# Fitting a helical minibinder to a FeoA-like domain

Exposed aromatic rings need a greasy cover, while the charged side chains and bare backbone beside them need polar partners or water. A binder had to reconcile these demands at this site on the ferrous iron transporter FeoA-like domain-containing protein from Fusobacteriota.

Target sequence: MACPITFAESNKTLKIVKILGGDRAKSKLLDRGLRVGEYLSMSKGSCRGNIILKTKTSKYAVGFGLASKIIVDEV

The 71-residue starting minibinder: SSAAEDAAFEARMREIEANQRGLRKEIEDLEAQIKADGNASEELKDELRENKAFFAMGIAMVKEMERKFAQ

A model of the two together, with the target as the first chain:
Amino acid sequence: MACPITFAESNKTLKIVKILGGDRAKSKLLDRGLRVGEYLSMSKGSCRGNIILKTKTSKYAVGFGLASKIIVDEV
Amino acid sequence: SSAAEDAAFEARMREIEANQRGLRKEIEDLEAQIKADGNASEELKDELRENKAFFAMGIAMVKEMERKFAQ
């Protein structure tokens, strides 16, 4: 079932199925290569008020508000 | 539900609630930033409104998850 990534289990492989919010939010995520269809996981534990997202190639710190706009499904 | 299932659910809820607290803190920080800056941009105000909407949605999702688990 699709949910915001902030509601997904940590360290599970997830697929981005939708990005909510306006063009600014989408642009911020796209700059990191985070788009619909991308696979990622969320690390347990935070980096001082951020969520750590891991892709095949990179790790990114994303704020909780921006992360809440990433809708994912468990693969 | 088994004790293992209860423990797993509680651990997941703690992680979700920590994320919700992080979002609440971001909302509070945005409110303070906008209050302190008489010229706060419309983009910043939109971000605050969006984050508040997502926070409210998260409260509803937590309640639904708890309801389903109790079934």

None of these binders was made or assayed; all structures and binding effects are predictions.

In the starting model, the binder's two helices gathered I16, M61, V62 and M65 around target F7, and N19, L23 and E26 around target F64. Binder glutamates paired with target R24, K44 and K69. This design was the first running best.

## E15P and G22I

Together, E15P and G22I in helix 1 were predicted to be strongly deleterious. Binder E15 had hydrogen-bonded to target S10 and paired with K44, while binder G22 grazed target F64. The variant had no reliable pose. Proline may have disrupted the helix, or isoleucine crowded the ring.

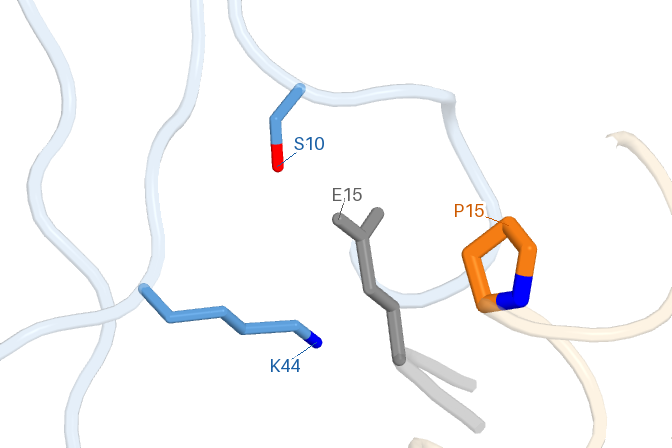
E15P near target S10 and K44, with the old side chain gray, the new one orange and target residues blue. In every panel, a dashed line is a polar contact in that particular model; some don't hold up in repeat predictions, and the text doesn't count them.

## E15W and E26S

The helix 1 pair E15W and E26S badly underperformed the start in silico. Binder E26 had hydrogen-bonded to the backbone of target F64 and G65. Serine was probably too short for that job, and tryptophan could not replace E15's salt bridge. No convincing complex emerged.

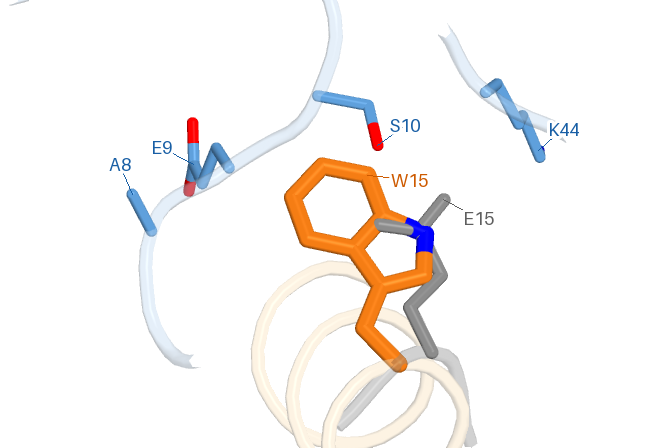
E15W, overlaid on the earlier pose, with target A8, E9, S10 and K44.

## M61Y

M61Y in helix 2 was predicted to be very harmful. Methionine had rested against target P4 and F7. Tyrosine kept only F7, and binder M65 lost its own contact with that ring, suggesting that a rigid aromatic fitted this cluster less well than a flexible chain.

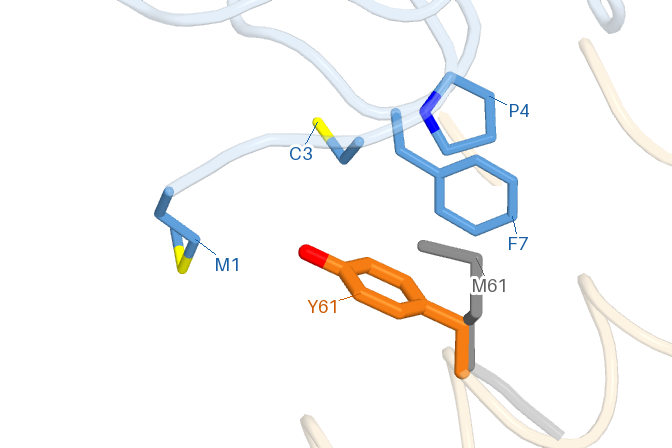
M61Y with target M1, C3, P4 and F7.

## E50Q

E50Q, also in helix 2, was predicted to be strongly deleterious. Glutamate had formed a salt bridge with target K69, and the variant could not be placed with confidence. Glutamine has nearly the same shape, so the missing charge was the likely cause.

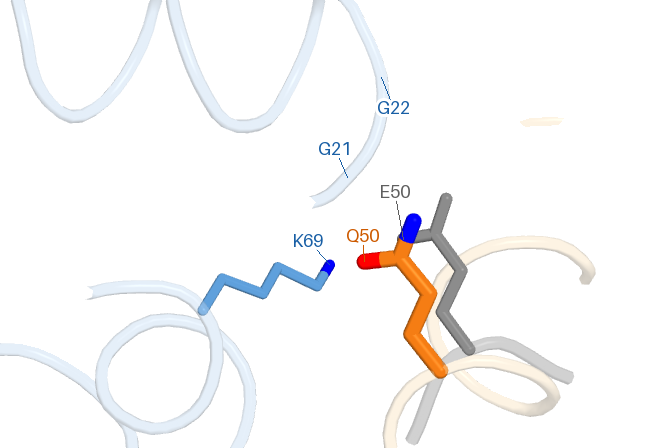
E50Q, overlaid on the earlier pose, with target G21, G22 and K69.

## N19K and E26D

Combining N19K and E26D in helix 1 was predicted to be very harmful. Binder N19 had hydrogen-bonded to the backbone of target T6 and touched F64. Lysine lacks its compact amide, and aspartate has less reach than E26. Either could explain the absence of a dependable pose.

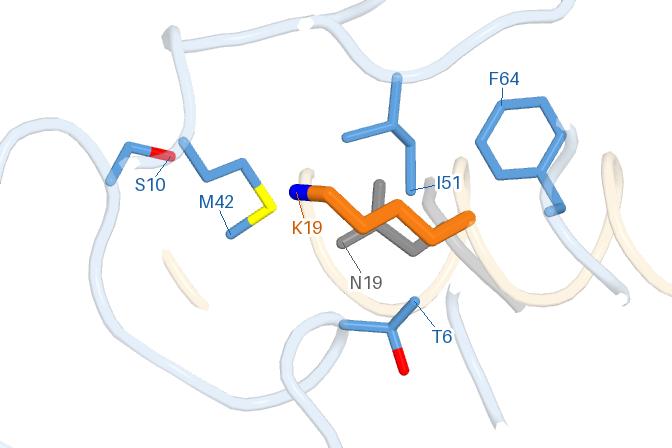
N19K with target T6, S10, M42, I51 and F64.

## E17R and Q20R

E17R and Q20R in helix 1 were jointly predicted to be beneficial. Before and after, position 17 had no lasting target contact and position 20 only brushed target F7. The binder became more positive, but the contacts did not explain the gain. Both mutations were carried into the new running best.

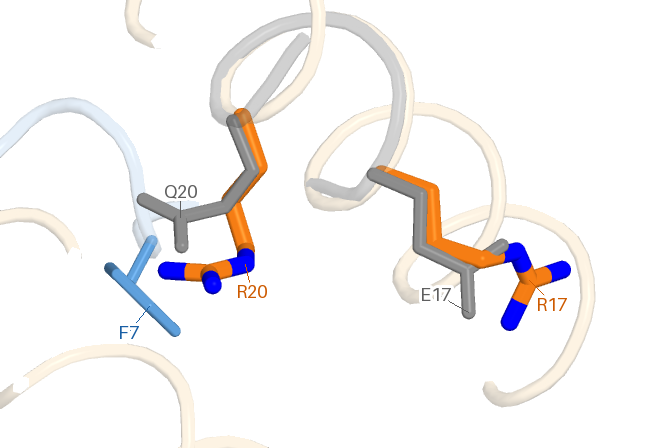
Q20R and E17R with target F7.

## N51D and F69H

With N51D and F69H in helix 2, the variant underperformed the running best in silico. Binder N51 had skimmed target G65, whereas aspartate formed a salt bridge with target K69. Binder F54 lost its contact with target S68, and binder position 69 stayed out of steady contact.

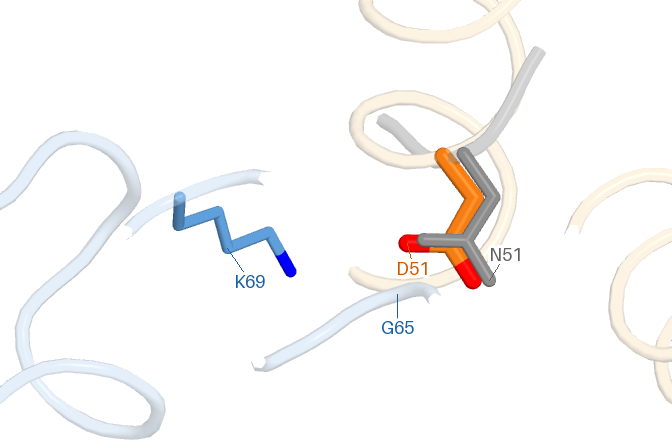
N51D with target G65 and K69.

## G22Y and M65I

G22Y in helix 1 with M65I in helix 2 was predicted to be strongly deleterious. No trustworthy pose remained. Tyrosine may have found too little room beside target F64, or branched isoleucine may have failed to cover target F7 as methionine had.

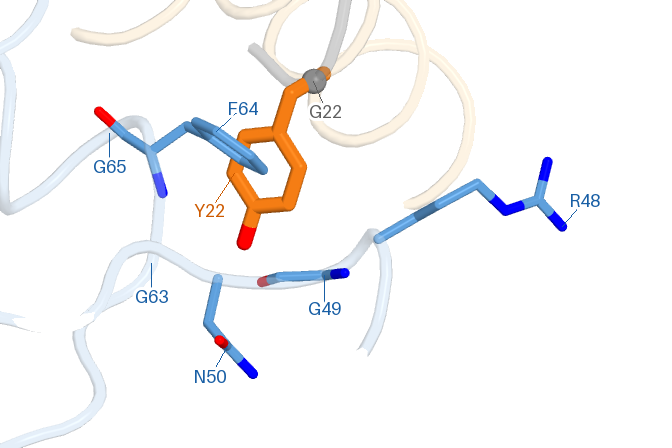
G22Y, overlaid on the earlier pose, with target R48, G49, N50, G63, F64 and G65.

## N51D

On its own, N51D was predicted to be harmful. Aspartate again paired with target K69, and binder F54 again lost target S68, although binder E50 gained a hydrogen bond to the backbone of target G22. A new salt bridge need not help: this one may not have repaid the cost of pulling a charge from water next to acidic E50.

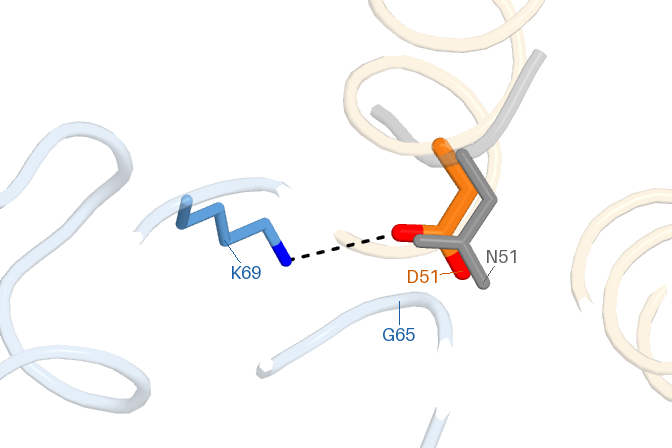
N51D beside target G65 and K69.

## L23F

L23F in helix 1 outperformed the running best by a wide margin in silico. Leucine had touched only target F64, while phenylalanine also reached G65 and S68. Its broad ring probably suited the space over the glycine, which has no side chain.

Elsewhere, binder E50 gained contact with target G21 and a hydrogen bond to the target G22 backbone, and binder N51 hydrogen-bonded to target K69. Binder N19 no longer packed against target T6. L23F joined E17R and Q20R in the running best.

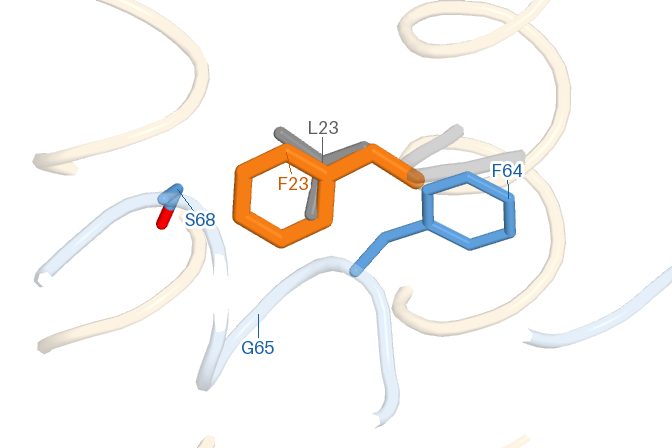
L23F with target F64, G65 and S68.

## E26L

E26L in helix 1 was predicted to be very harmful. Leucine could not accept the hydrogen bonds that glutamate took from the backbone of target F64 and G65, and the pose became uncertain. Even beside an aromatic ring, this spot apparently needed a polar partner.

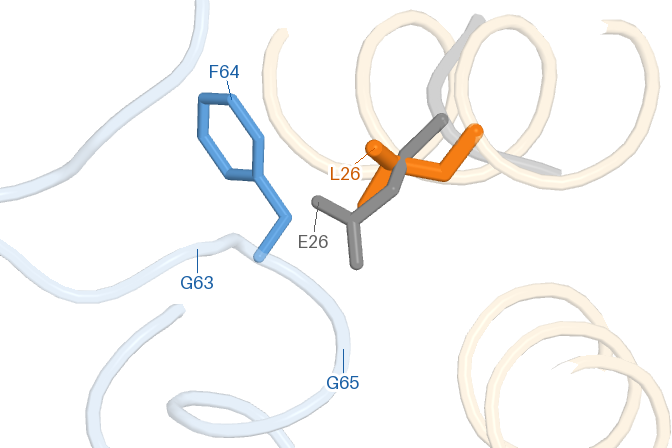
E26L, overlaid on the earlier pose, with target G63, F64 and G65.

## A3E

A3E, near the start of helix 1, was predicted to be neutral. Neither residue consistently touched the target, which likely explained the indifference. The mutation was not kept.

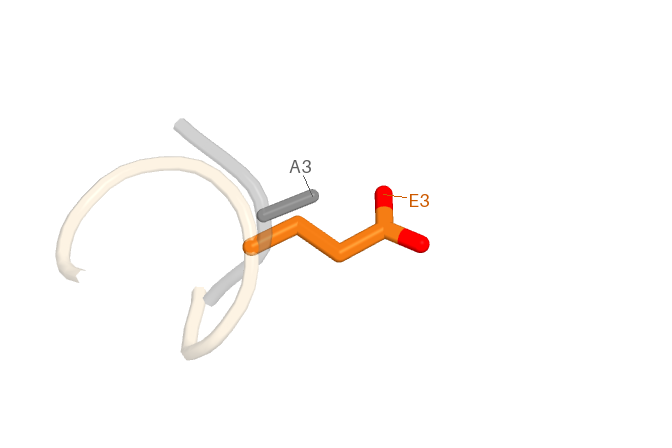
A3E, with no target residue close enough to draw.

## N51K

N51K in helix 2 greatly underperformed in silico. Asparagine's hydrogen bond to target K69 gave way to one from lysine to target S68, and the binder shifted, perhaps because the two lysines repelled each other. New contacts formed with target E9, T6 and F7, but binder R12 and I16 lost their hold on target F7, and binder F23 left target F64.

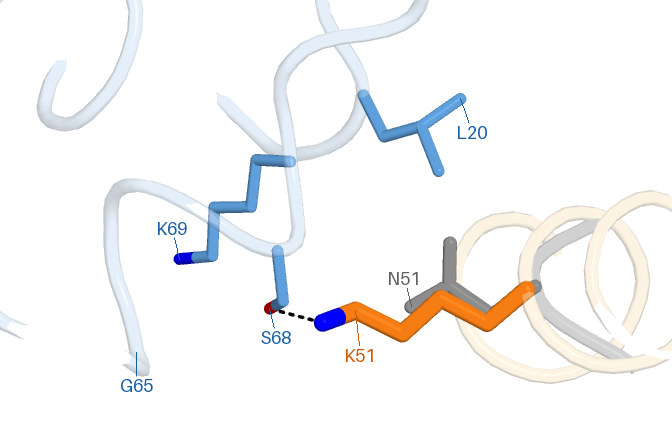
N51K, with the old binder overlaid on the new pose, near target L20, G65, S68 and K69.

## N51W

N51W was also predicted to be strongly deleterious. It removed the amide that bonded to target K69 and left no credible pose, possibly through crowding. Small, neutral asparagine had now fared better than an acid, a base and a large aromatic.

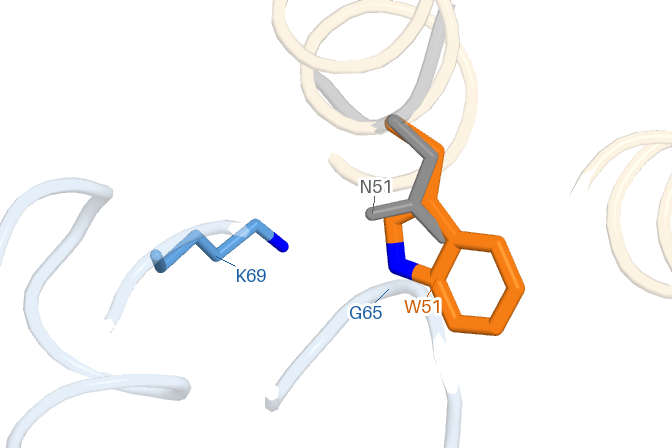
N51W, overlaid on the earlier pose, with target G65 and K69.

## A18E and A60E

A18E in helix 1 and A60E in helix 2 were together predicted to be harmless, with no gain. Neither alanine had engaged the target steadily. Binder E18 added a salt bridge to target K44, perhaps too exposed to matter, while E60 found no regular partner. Neither was carried forward.

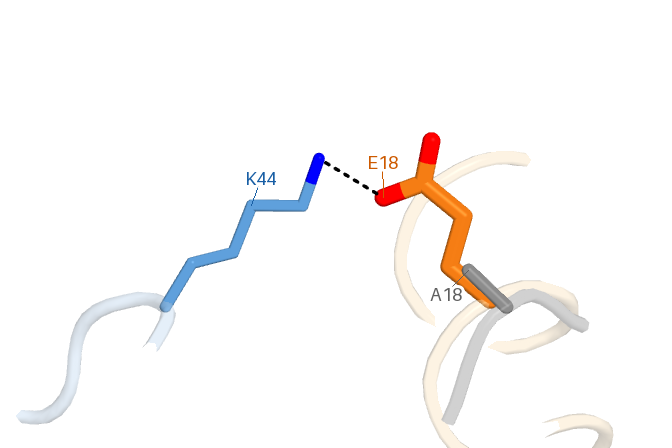
A18E with target K44.

## E15K

The charge reversal E15K in helix 1 was predicted to be very harmful. In the running best, glutamate hydrogen-bonded to target S10; with lysine, no reliable complex formed. Charged lysine cannot accept a hydrogen bond, and it may also have been repelled by target K44.

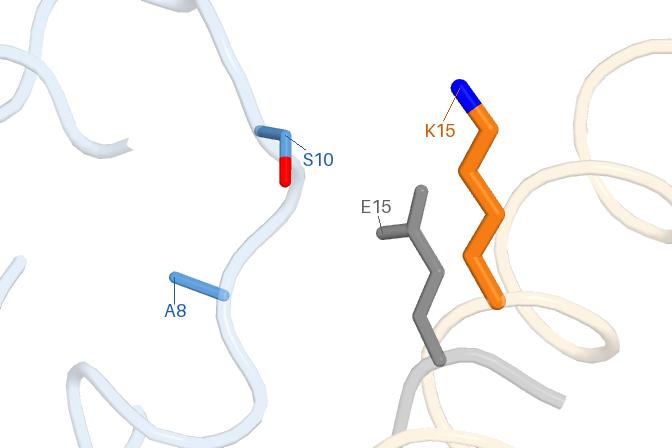
E15K with target A8 and S10.

## E26D and F54Y

E26D in helix 1 plus F54Y in helix 2 severely underperformed in silico. The binder's placement became doubtful. Aspartate may have fallen short of the target F64 and G65 backbone, or tyrosine's hydroxyl may have fitted poorly where F54 had lain against target L20, G21 and K69. Neither mutation was tried alone.

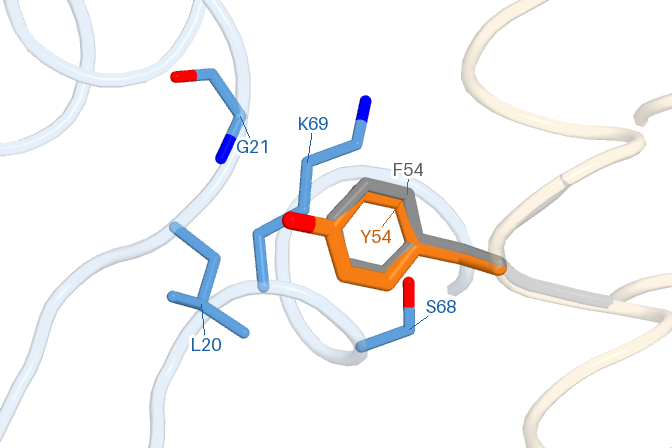
F54Y, overlaid on the earlier pose, with target L20, G21, S68 and K69.

## F23P

F23P was predicted to be strongly deleterious. It removed the ring covering target F64, G65 and S68, and proline, lacking a backbone NH, probably distorted helix 1 as well. The variant found no well-defined pose.

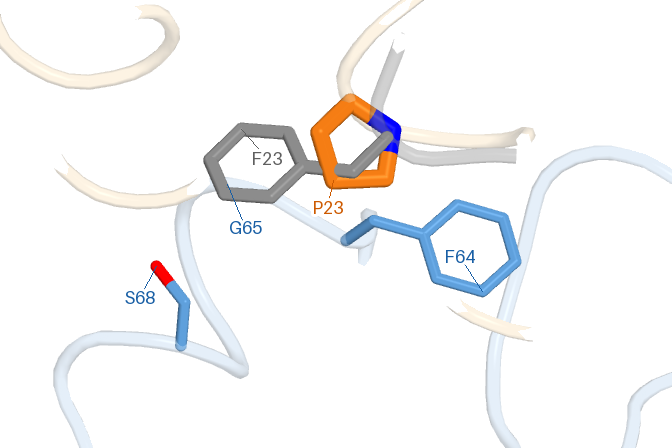
F23P, overlaid on the earlier pose, with target F64, G65 and S68.

## R12A

R12A in helix 1 was predicted to be very harmful. Arginine had donated a hydrogen bond to the backbone of target F7. Alanine's methyl group could not, a plausible reason why the pose was no longer secure.

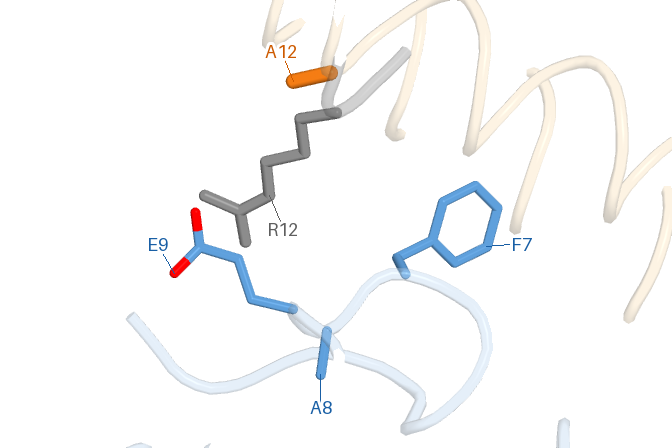
R12A with target F7, A8 and E9.

## The overall best: E17R, Q20R and L23F

The best design carried E17R, Q20R and L23F, and it far outperformed the start in silico, with a confidently predicted interface.

Final sequence: SSAAEDAAFEARMREIRANRRGFRKEIEDLEAQIKADGNASEELKDELRENKAFFAMGIAMVKEMERKFAQ

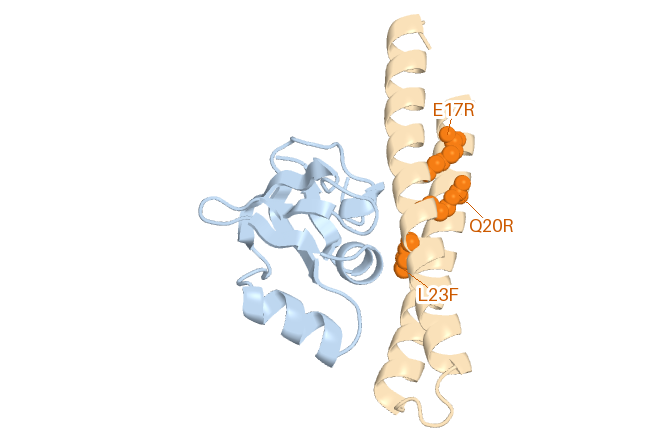
The final complex, with the target pale blue, the binder pale orange and side chains that differ from the start as orange spheres.

## What this target wants from a binder

The predictions favored hydrophobic cover for both target rings. Binder I16, M61, V62 and M65 surrounded target F7, with methionine preferred to tyrosine at 61. Beside target F64, phenylalanine at binder position 23 was much preferred to leucine. Binder F54 covered target L20, G21 and K69.

Around this packing, the predictions favored specific polar partners: arginine at binder position 12 for the target F7 backbone, and glutamates at 15 for target S10, at 26 for the target F64 and G65 backbone, and at 50 for target K69. A small neutral amide suited binder position 51. Binder N19 bonded to the target T6 backbone, while E43 and E47, which were never varied, paired with target R24.

The predictions argued against removing or reversing the charges at binder positions 12, 15, 26 and 50, adding charge or bulk at 51, or placing proline within helix 1. Bulk at binder position 22 looked risky too, though it was only tried alongside other mutations. Extra salt bridges brought no predicted benefit.